# Side-chain replacements in an antibody Fv against a Halomonadaceae AIG2-like protein

An arginine on a target loop stood out in this site: in the starting complex, an antibody tyrosine, an aspartate and even other arginines crowded around it. The target was a gamma-glutamylcyclotransferase AIG2-like domain-containing protein from Halomonadaceae. All structures and binding effects described here were predicted by computation, and none was measured.

Target sequence: MHLRYLREAIADTPRVAVYGTLKQGFNNAHCLSGATLLGSDITPALTLYDIGPYPGAKWQPSKGVTIEVYRINVDHLAELDRLEDYRIDAPTEGEYVRQQITTRFSRAWVYLYNPSVVGKPAIYEGGWRMPNSRNVQPGR

Starting Fv: VH: QVQLQQWGAGLLKPSETLSLTCAVYGGFVLDYNWSWIRQPPGKGLEWIGEITHSGITKYNPSLKSRVTMSVDTSKNQFSLKVSSVTAADTAVYFCARAGYRRRAADVWGKGTTVTVSS VL: QSVLTQPPSASGTPGQRVSISCSGSSSNIGVNYVWWYQQLPGTAPKLLIFFDDKRPSGVPDRFSGSKSGTSASLAISGLRSEDEADYYCAALDSSLGYQVFGTGTKVTVL

The two are predicted to dock like this:
């Protein structure tokens, strides 16, 4: 429980950008229960990779990847860090690292995939979808 | 750094219940998933089970009917019980830190030798 | 249960390269990360490789991991007497829903 670090992170920005299983209609969306959806954005700064059960983002140019931006609190961030295996004491040893991205809703936290993506399908435009489903339309 | 210290009774008779405890230092039991792995003498590693930060368990099906894991947040510990032991349960038992998603054990306790007499 | 299969032993002389295979299936290695553990005699396993090919801090770069299809390999270059140990691969098996370990390989330094 790294409460001081979480409070500092939220003070820096209380927003998160999500591109995968945390999006509306996806299987981890419940981790953002009670958070405010600010809206969608399209970012050319990320390329997504299809890891299989979920995607991973790299800092690589794209033709525009869809993200959703939420305003969150300390409890949301704590749960997201656990879900994403973010290791504050050893960021490169976690499955994801938390970094910042500019969005049309100001700066937001975003989880970048640490492992190699060699041999993984790239998604240069649009969004990732669940392996057992076609596109899932979010609520409005 | 996270360190795991484990203890429990090392000599049991058949039909008794094995009970082991693992204490977490340098971290919190609520921050990760936790597992138990055993190794019979001269043999390989066998995954016993895993418990999530919220107390949800998953067990090796070959042991499922006899295994119980639990978490004690007030003591920062997690535990293993194996009921109705036999000689086949003789092994070194390790506690380990696991993680969410597809992460396997990354920090291990030193092991507790458990012998089930005849 | 799906078991990841390794050769029971491997050997080399100091300075040689030793490789250990780990054969799995499409439900484990084919879709999930491979982990490698070193177990020195009388000790607990220690994480050697994670996420297929990454090394924790403190693990020398003469240890390397790789994966192709449903098989993985651990390579030890510049073999040293201190590398004499048992080595295990591991992966989540998505069909079973839990972690499986390889059969283990005893490395002997001649």
């Amino acid at each position: 429980m790294h409460l001081r670090y979480l409070r500092e992170a939220i003070a820096d920005t209380p927003r998160v950008a999500v591109y995968g299983t945390l999006k509306q209609g996806f299987n981890n969306a419940h981790c953002l229960s009670g958070a405010t959806l600010l809206g969608s954005d399209i970012t050319p700064a990320l390329t997504l990779y299809d890891i299989g059960p979920y995607p991973g983002a790299k800092w690589q140019p794209s033709k525009g990847v869809t993200i959703e931006v939420y305003r969150i609190n300390v409890d949301h961030l704590a749960e997201l860090d656990r879900l994403e295996d973010y290791r504050i004491d050893a960021p490169t040893e976690g499955e994801y690292v938390r970094q910042q991205i500019t969005t049309r809703f100001s700066r937001a936290w975003v989880y970048l995939y640490n492992p190699s993506v060699v041999g993984k399908p790239a998604i240069y435009e649009g969004g990732w979808r669940m392996p057992n489903s076609r596109n899932v339309q979010p609520g409005r | 750094q996270v360190q795991l210290q484990q203890w429990g009774a090392g000599l049991l008779k058949p039909s008794e219940t094995l009970s082991l405890t693992c204490a977490v230092y340098g971290g919190f039991v609520l921050d990760y998933n936790w597992s138990w792995i055993r190794q019979p003498p001269g043999k390989g590693l066998e995954w016993i089970g895993e418990i999530t930060h919220s107390g949800i368990t998953k067990y090796n099906p070959s042991l499922k009917s006899r295994v119980t894991m639990s978490v004690d947040t007030s003591k920062n510990q997690f535990s293993l019980k194996v009921s109705s032991v036999t000689a086949a349960d003789t092994a070194v038992y390790f506690c380990a830190r696991a993680g969410y998603r597809r992460r396997a054990a990354d920090v291990w306790g030193k092991g507790t030798t458990v012998t089930v007499s005849s | 249960q799906s078991v990841l299969t390794q050769p029971p032993s491997a050997s080399g002389t100091p300075g040689q390269r030793v490789s250990i295979s780990c054969s799995g299936s499409s439900s484990n290695i084919g879709v999930n990360y491979v982990w490698w553990y070193q177990q020195l005699p009388g000790t607990a396993p220690k994480l050697l490789i994670f996420f297929d090919d990454k090394r924790p801090s403190g693990v020398p770069d003469r240890f390397s991991g790789s994966k192709s299809g449903t098989s993985a390999s651990l390579a030890i270059s510049g073999l040293r007497s201190e590398d004499e140990a048992d080595y295990y691969c591991a992966a989540l098996d998505s069909s079973l829903g839990y972690q499986v370990f390889g059969t283990g390989t005893k490395v002997t330094v001649l």

Binder residues are labelled VH or VL, and all other residues belong to the target. Numbering runs sequentially along each chain and follows no antibody scheme.

That arginine, Arg87, formed a salt bridge with VH Asp106 and a hydrogen bond with VH Tyr32. Elsewhere, the VH loops met Met1, Tyr54 and a helical stretch around Arg82, while VL covered Glu93 to Glu95, Tyr113 and Pro115. Each candidate was made from the best design so far, the incumbent, and compared with it.

## Glutamine in place of VH Arg102

VH Arg102, in CDR-H3, made a hydrogen bond to Tyr54. The candidate with glutamine there came out ahead in the prediction and became the incumbent.

Glutamine kept that bond, suggesting that a polar group sufficed without the charge. The backbone of VL Val31 gained a bond to Lys120, and VL Tyr33 shifted its contacts from Glu95 toward Tyr113 and Ser116. Removing a charge from a run of arginines may also have eased repulsion within the loop.

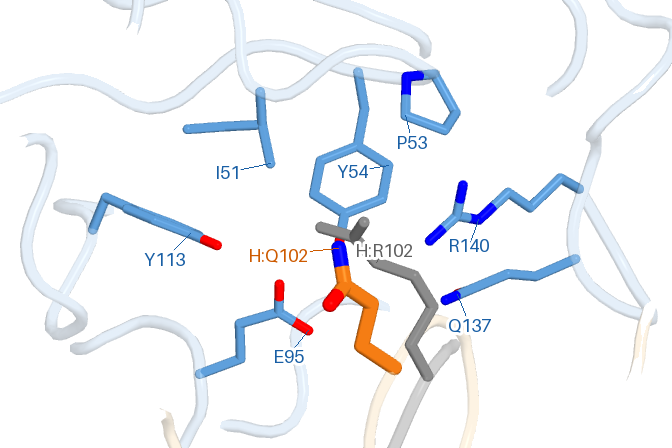
Glutamine (orange) in place of VH Arg102 (gray), with target residues including Tyr54, Glu95 and Tyr113 in blue. Here and below, any dashes link polar atoms that lie close in one sampled model; a bond that most other predictions lack is treated as absent in the text.

## Valine in place of VH Tyr100

In the incumbent, VH Tyr100 of CDR-H3 lay against Leu83 and Gly139. With valine, the modelled interface improved, and the replacement was kept.

Valine only grazed Arg82, Leu83 and Gly139. VH Arg103 lost its salt bridge to Asp85 but also escaped the like charge of Arg87. The smaller side chain may have let the loop settle more comfortably, since its own contacts did not explain the gain.

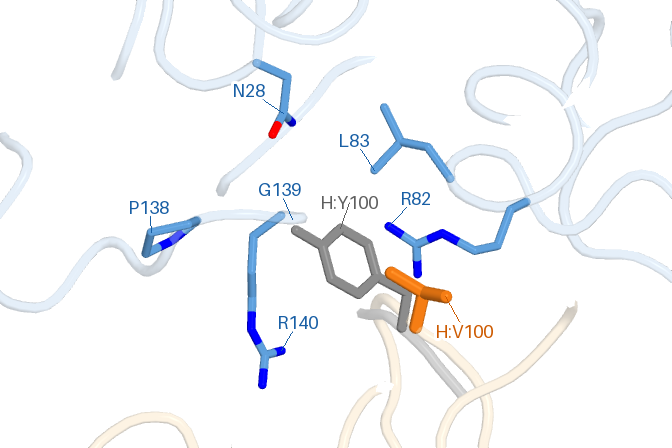
Valine in place of VH Tyr100, shown with target Arg82, Leu83, Gly139 and Arg140.

## Proline in place of VL Phe50

The framework residue VL Phe50 rested against Glu93. Proline left the prediction about level, so the incumbent stayed.

Proline made no lasting target contact, while hydrogen bonds appeared from VL Ser57 to Glu93 and from VH Gln102 to Glu95. Either the ring contributed little or these bonds made up for it.

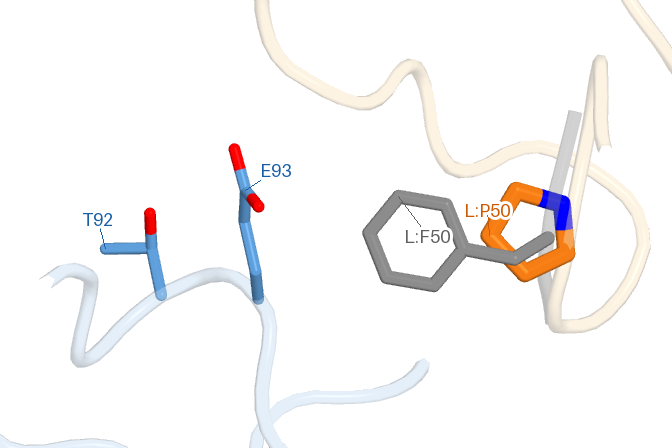
Proline in place of VL Phe50, near target Thr92 and Glu93.

## Lysine in place of VH Tyr32 and tryptophan in place of VH Arg101

This candidate put lysine at VH Tyr32 in CDR-H1 and tryptophan at VH Arg101 in CDR-H3. The tyrosine had hydrogen-bonded to Arg87. The arginine had formed a salt bridge with Glu84, bonded to Thr21 and Tyr96, and lain against Tyr54 and Arg140. The pair underperformed severely in silico and was dropped.

The Fv could not be placed reliably, leaving its new contacts unknown. Lysine may have repelled Arg87, and tryptophan could not offer Glu84 a charge, but neither replacement was tested alone.

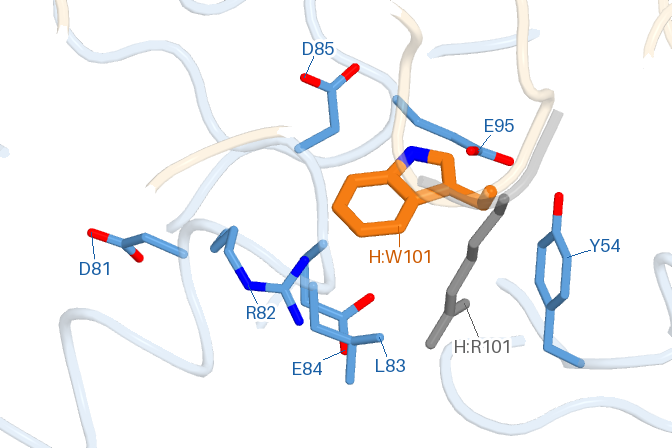
Tryptophan in place of VH Arg101, overlaid on the earlier design's pose with target Tyr54, Leu83, Glu84 and Asp85.

## Leucine in place of VH Arg103

By now VH Arg103 of CDR-H3 only brushed Gln137 and Arg140. Leucine came out behind in the prediction, and arginine remained.

Leucine found no steady partner. VH Arg101 lost its hydrogen bonds to Thr21 and Tyr96 and bonded to the backbone of Leu83 instead. The cost was plausibly indirect, through a change in how the loop presented that neighbour.

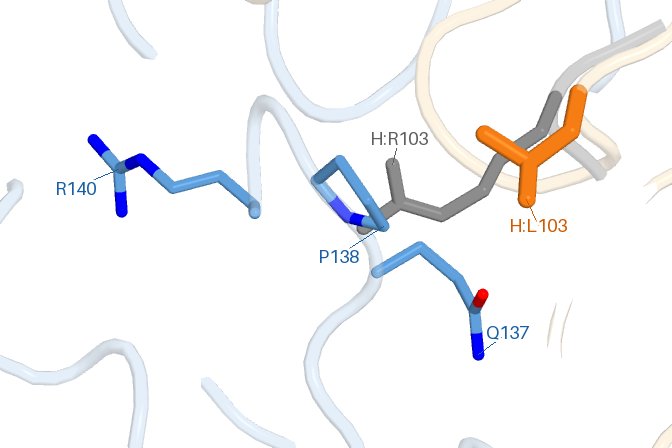
Leucine in place of VH Arg103, with target Gln137, Pro138 and Arg140.

## Lysine in place of VH His53

VH His53, in CDR-H2, leaned on Arg82 and hydrogen-bonded to it. The modelled interface deteriorated sharply with lysine, which was not kept.

No dependable arrangement of the complex emerged. A flat, mostly neutral histidine can lie alongside an arginine, whereas lysine probably brought an unwelcome positive charge to Arg82.

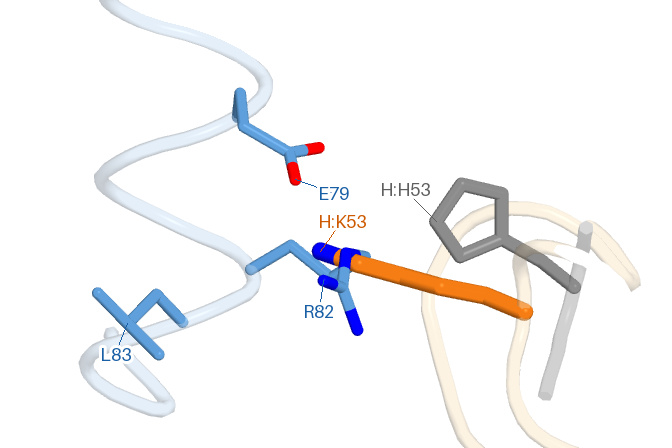
Lysine in place of VH His53, overlaid on the earlier design's pose with target Glu79, Arg82 and Leu83.

## Phenylalanine in place of VH Gly99 and glycine in place of VL Val31

VH Gly99 in CDR-H3 had no stable contact, and VL Val31 in CDR-L1 lightly touched Ile51 and Lys120. With phenylalanine at the former and glycine at the latter, the candidate outperformed the incumbent in silico. Both replacements were carried forward.

The new ring settled against Asp85, Arg87, Gly94 and Glu95, and the backbone of VL Gly31 bonded to Lys120. Arg140 gained a salt bridge with VH Glu50 and a bond to the backbone of VH Val100, although VH His53 lost its hydrogen bond to Arg82. Filling unused space with a ring was a plausible benefit, but its share could not be separated from that of the glycine.

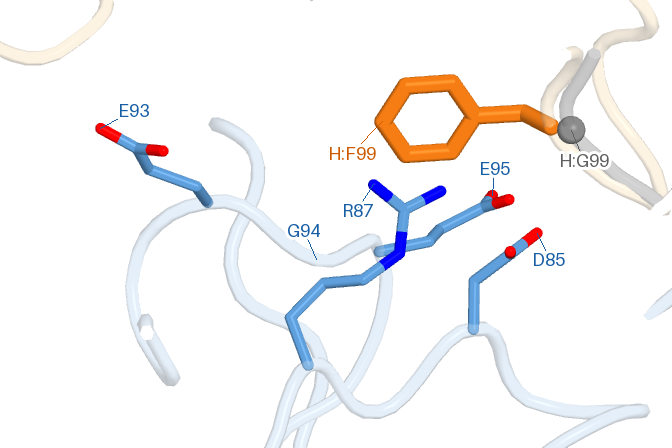
Phenylalanine in place of VH Gly99, among target Asp85, Arg87, Gly94 and Glu95.

## Tyrosine in place of VL Phe51

VL Phe51 of CDR-L2 sat against Glu95 and Pro115. Tyrosine came out far behind in the prediction, and the incumbent stood.

Its ring touched the same residues, but VH Phe99 lost contact with Asp85 and Gly94. The added hydroxyl may have fitted poorly in a spot suited to a plain phenyl ring, though the contacts did not fully explain so large a setback.

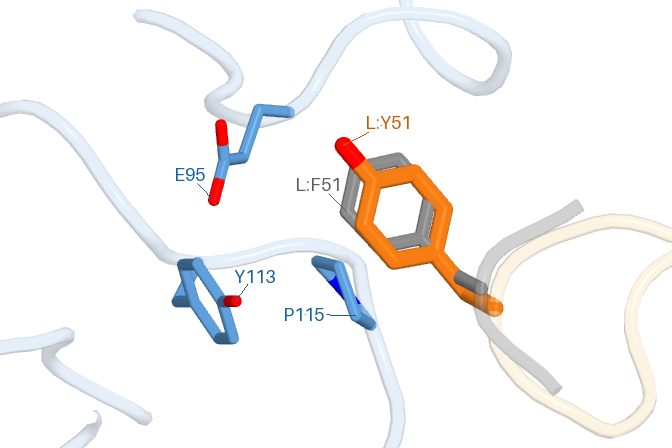
Tyrosine in place of VL Phe51, beside target Glu95, Tyr113 and Pro115.

## Arginine in place of VL Lys54

VL Lys54, also in CDR-L2, made only glancing contact with Thr92, Asn114 and Pro115. Arginine improved the modelled interface, and this candidate became the incumbent.

The arginine lay along Asn114 and hydrogen-bonded to the backbones of Thr92 and Asn114. With the charge unchanged, the likely advantage was its longer reach and broad guanidinium group, which can bridge separate backbone carbonyls.

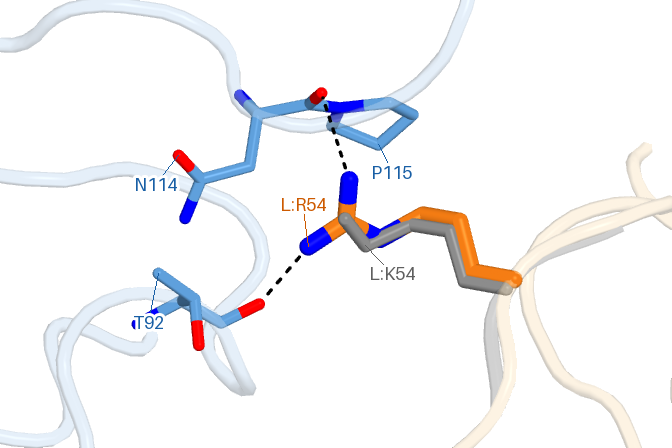
Arginine in place of VL Lys54, with target Thr92, Asn114 and Pro115.

## Aspartate in place of VH Thr52

VH Thr52 of CDR-H2 skimmed Arg140. The aspartate candidate roughly tied with the incumbent in silico and was not adopted.

Aspartate formed no salt bridge or other persistent contact, so a nearby opposite charge was apparently not enough. Hydrogen bonds from the VH Leu30 backbone to Arg82 and from VH Arg101 to Tyr96 disappeared without evident cost.

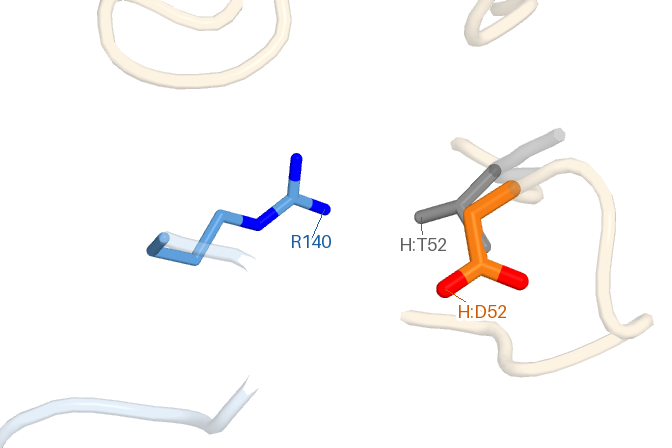
Aspartate in place of VH Thr52, shown with target Arg140.

## Leucine in place of VL Phe51

Leucine took the place of VL Phe51, whose ring still lay against Glu95 and Pro115. This candidate underperformed by a wide margin in silico and was set aside.

Its position on the target was too uncertain for contacts to be read. Leucine is hydrophobic but lacks a flat aromatic face. Together with the tyrosine result, this suggested a preference for both the shape and the nonpolar edge of phenylalanine.

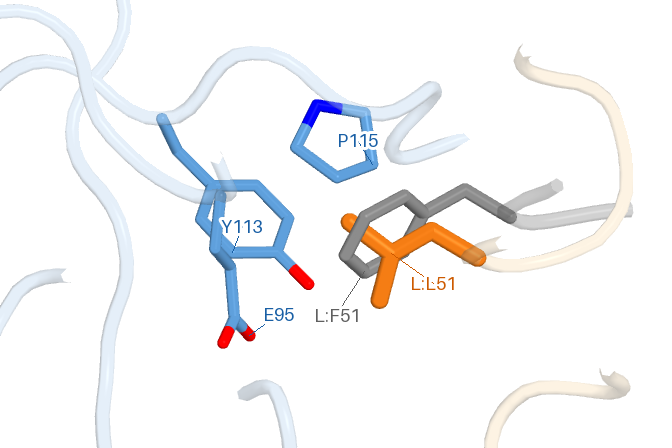
Leucine in place of VL Phe51, with target Glu95, Tyr113 and Pro115.

## Glutamate in place of VL Asp53

VL Asp53 in CDR-L2 just reached Ser116. Lengthening it to glutamate made little difference to the prediction, and aspartate stayed.

Glutamate touched Ser116 just as faintly, and VL Arg54 lost its bond to the Asn114 backbone. The extra length seemed to bring no useful partner into range.

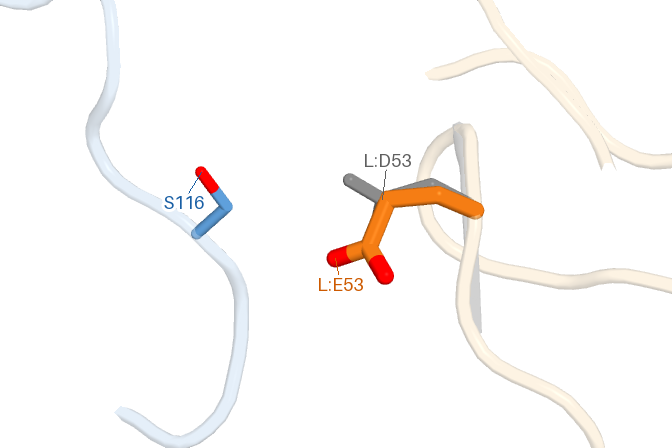
Glutamate in place of VL Asp53, near target Ser116.

## Serine in place of VL Asp53

The same VL Asp53, on the fringe of Ser116, was next changed to serine. The modelled interface held about steady, leaving the incumbent unchanged.

Serine had no regular target contact, and the bond between VH Arg101 and Tyr96 was lost. Neither length nor charge appeared to matter much at this peripheral position.

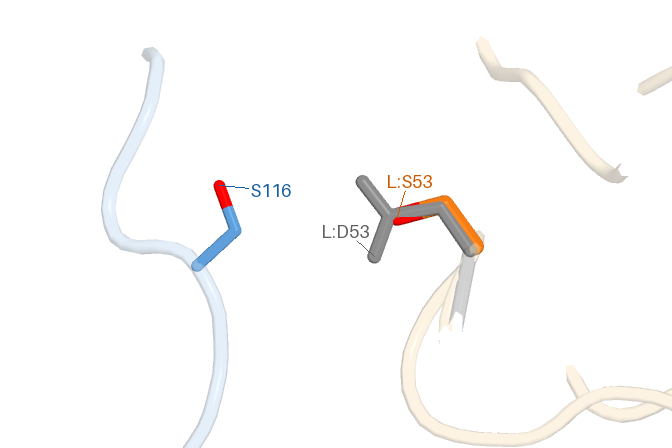
Serine in place of VL Asp53, shown with target Ser116.

## Tyrosine in place of VH Phe28 and aspartate in place of VH Thr52

Tyrosine replaced VH Phe28, which rested on Met1 from CDR-H1, and aspartate again replaced VH Thr52 at the edge of Arg140. The candidate finished about even in the prediction, and neither replacement was kept.

Tyrosine scarcely met Met1, and aspartate again found no partner. Arg82 regained a hydrogen bond with VH His53 but lost a salt bridge with VH Asp31, while VH Arg101 lost its bond to Tyr96. Since aspartate alone had been neutral, the tyrosine probably had little net effect too.

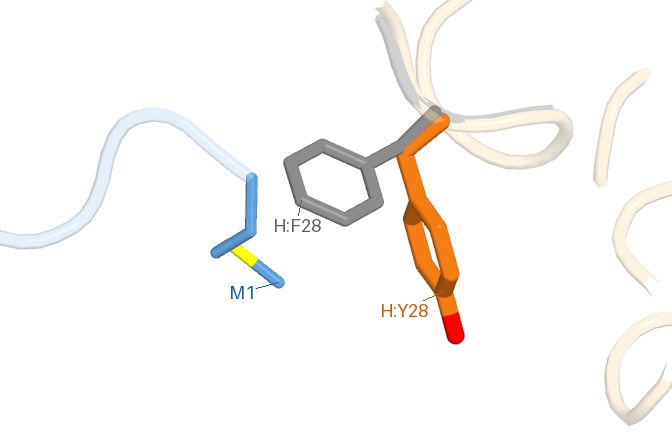
Tyrosine in place of VH Phe28, beside target Met1.

## Glycine in place of VH Asn33

VH Asn33 of CDR-H1 had only marginal contact with Arg140. With glycine, the modelled interface deteriorated, so asparagine was retained.

Glycine made no sustained contact. VH His53 came away from Glu79 and Arg82, and the VH Leu30 backbone lost its bond to Arg82. New contacts elsewhere, including VH Gln102 with Glu95, did not compensate. Asparagine may have braced the neighbouring loops in a way that flexible glycine could not.

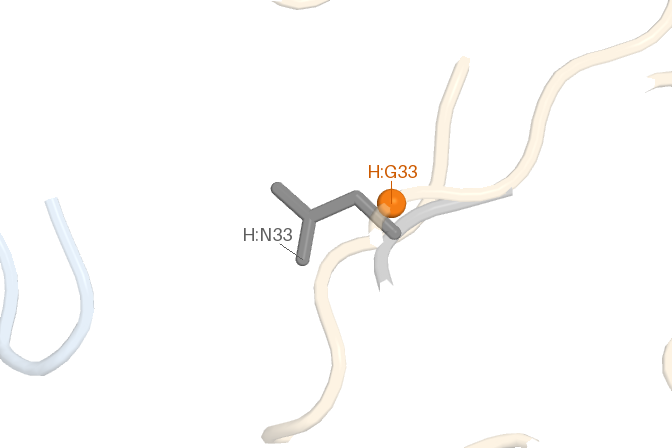
Glycine in place of VH Asn33, with the old binder overlaid on the new pose and no target residue near enough to draw.

## Tyrosine in place of VH Arg97

VH Arg97, at the base of CDR-H3, lay against Arg87, positive charge beside positive charge. The tyrosine candidate fell far behind in the prediction and was discarded.

Tyrosine hardly reached Arg87. The salt bridges from VH Asp31 to Arg82 and from VH Glu50 to Arg140 vanished, as did the VH Leu30 backbone bond to Arg82. Arginines can stack when a nearby carboxylate offsets their charge, and VH Asp106 may have played that part. Disturbing the cluster probably shifted the wider VH interface.

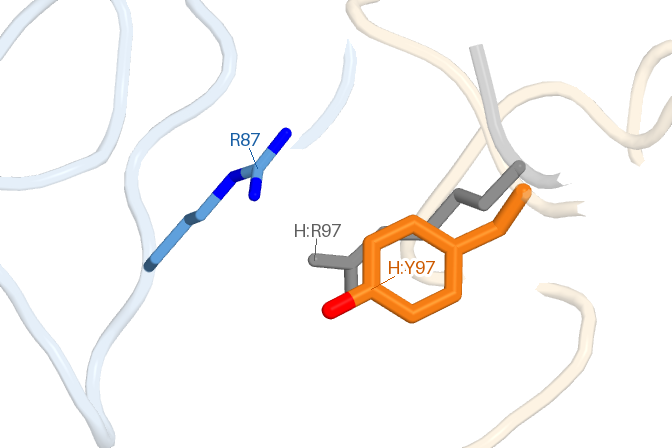
Tyrosine in place of VH Arg97, shown with target Arg87.

## The resulting design

The best design overall was the candidate that introduced VL Arg54. It also carried VH Phe99, VH Val100, VH Gln102 and VL Gly31. It came out far ahead of the starting Fv in the prediction, with a confidently modelled interface.

Final Fv: VH: QVQLQQWGAGLLKPSETLSLTCAVYGGFVLDYNWSWIRQPPGKGLEWIGEITHSGITKYNPSLKSRVTMSVDTSKNQFSLKVSSVTAADTAVYFCARAFVRQRAADVWGKGTTVTVSS VL: QSVLTQPPSASGTPGQRVSISCSGSSSNIGGNYVWWYQQLPGTAPKLLIFFDDRRPSGVPDRFSGSKSGTSASLAISGLRSEDEADYYCAALDSSLGYQVFGTGTKVTVL

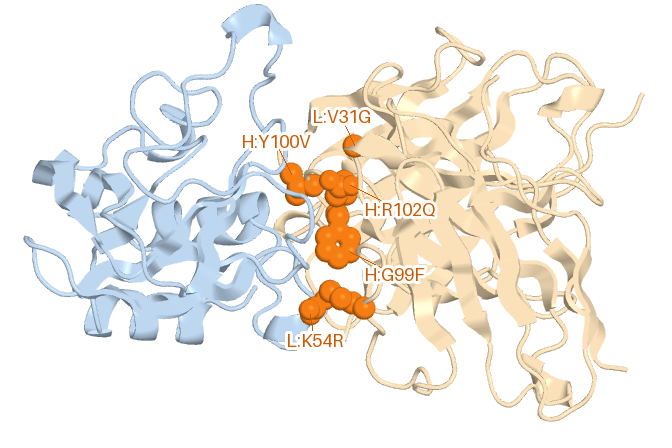
The whole final complex, with the target pale blue, the binder pale orange and side chains that differ from the start as orange spheres.

## What the predictions favored

In CDR-H3, the predictions favored an aromatic ring at VH 99 against Asp85, Gly94 and Glu95, although it was tested only alongside VL Gly31. They preferred compact valine at VH 100 and neutral, polar glutamine at VH 102 facing Tyr54. VH Arg101 appeared to anchor the loop through Glu84, Thr21 and Arg140, but was never replaced alone.

Around the target's arginines, the favored arrangement kept VH His53 against Arg82, VH Glu50 paired with Arg140, and VH Tyr32, VH Arg97 and VH Asp106 around Arg87. On the VL side, it had phenylalanine at VL 51 against Glu95 and Pro115, and arginine at VL 54 reaching the backbones of Thr92 and Asn114. VH 28, VH 52, VL 50 and VL 53 tolerated the replacements tried without benefiting from them.

The predictions argued against lysine at VH 53, tyrosine or leucine at VL 51, tyrosine at VH 97, and lysine at VH 32 combined with tryptophan at VH 101. They also disfavored glycine in place of VH Asn33 and leucine in place of VH Arg103, so sparse target contact did not make a residue safe to replace.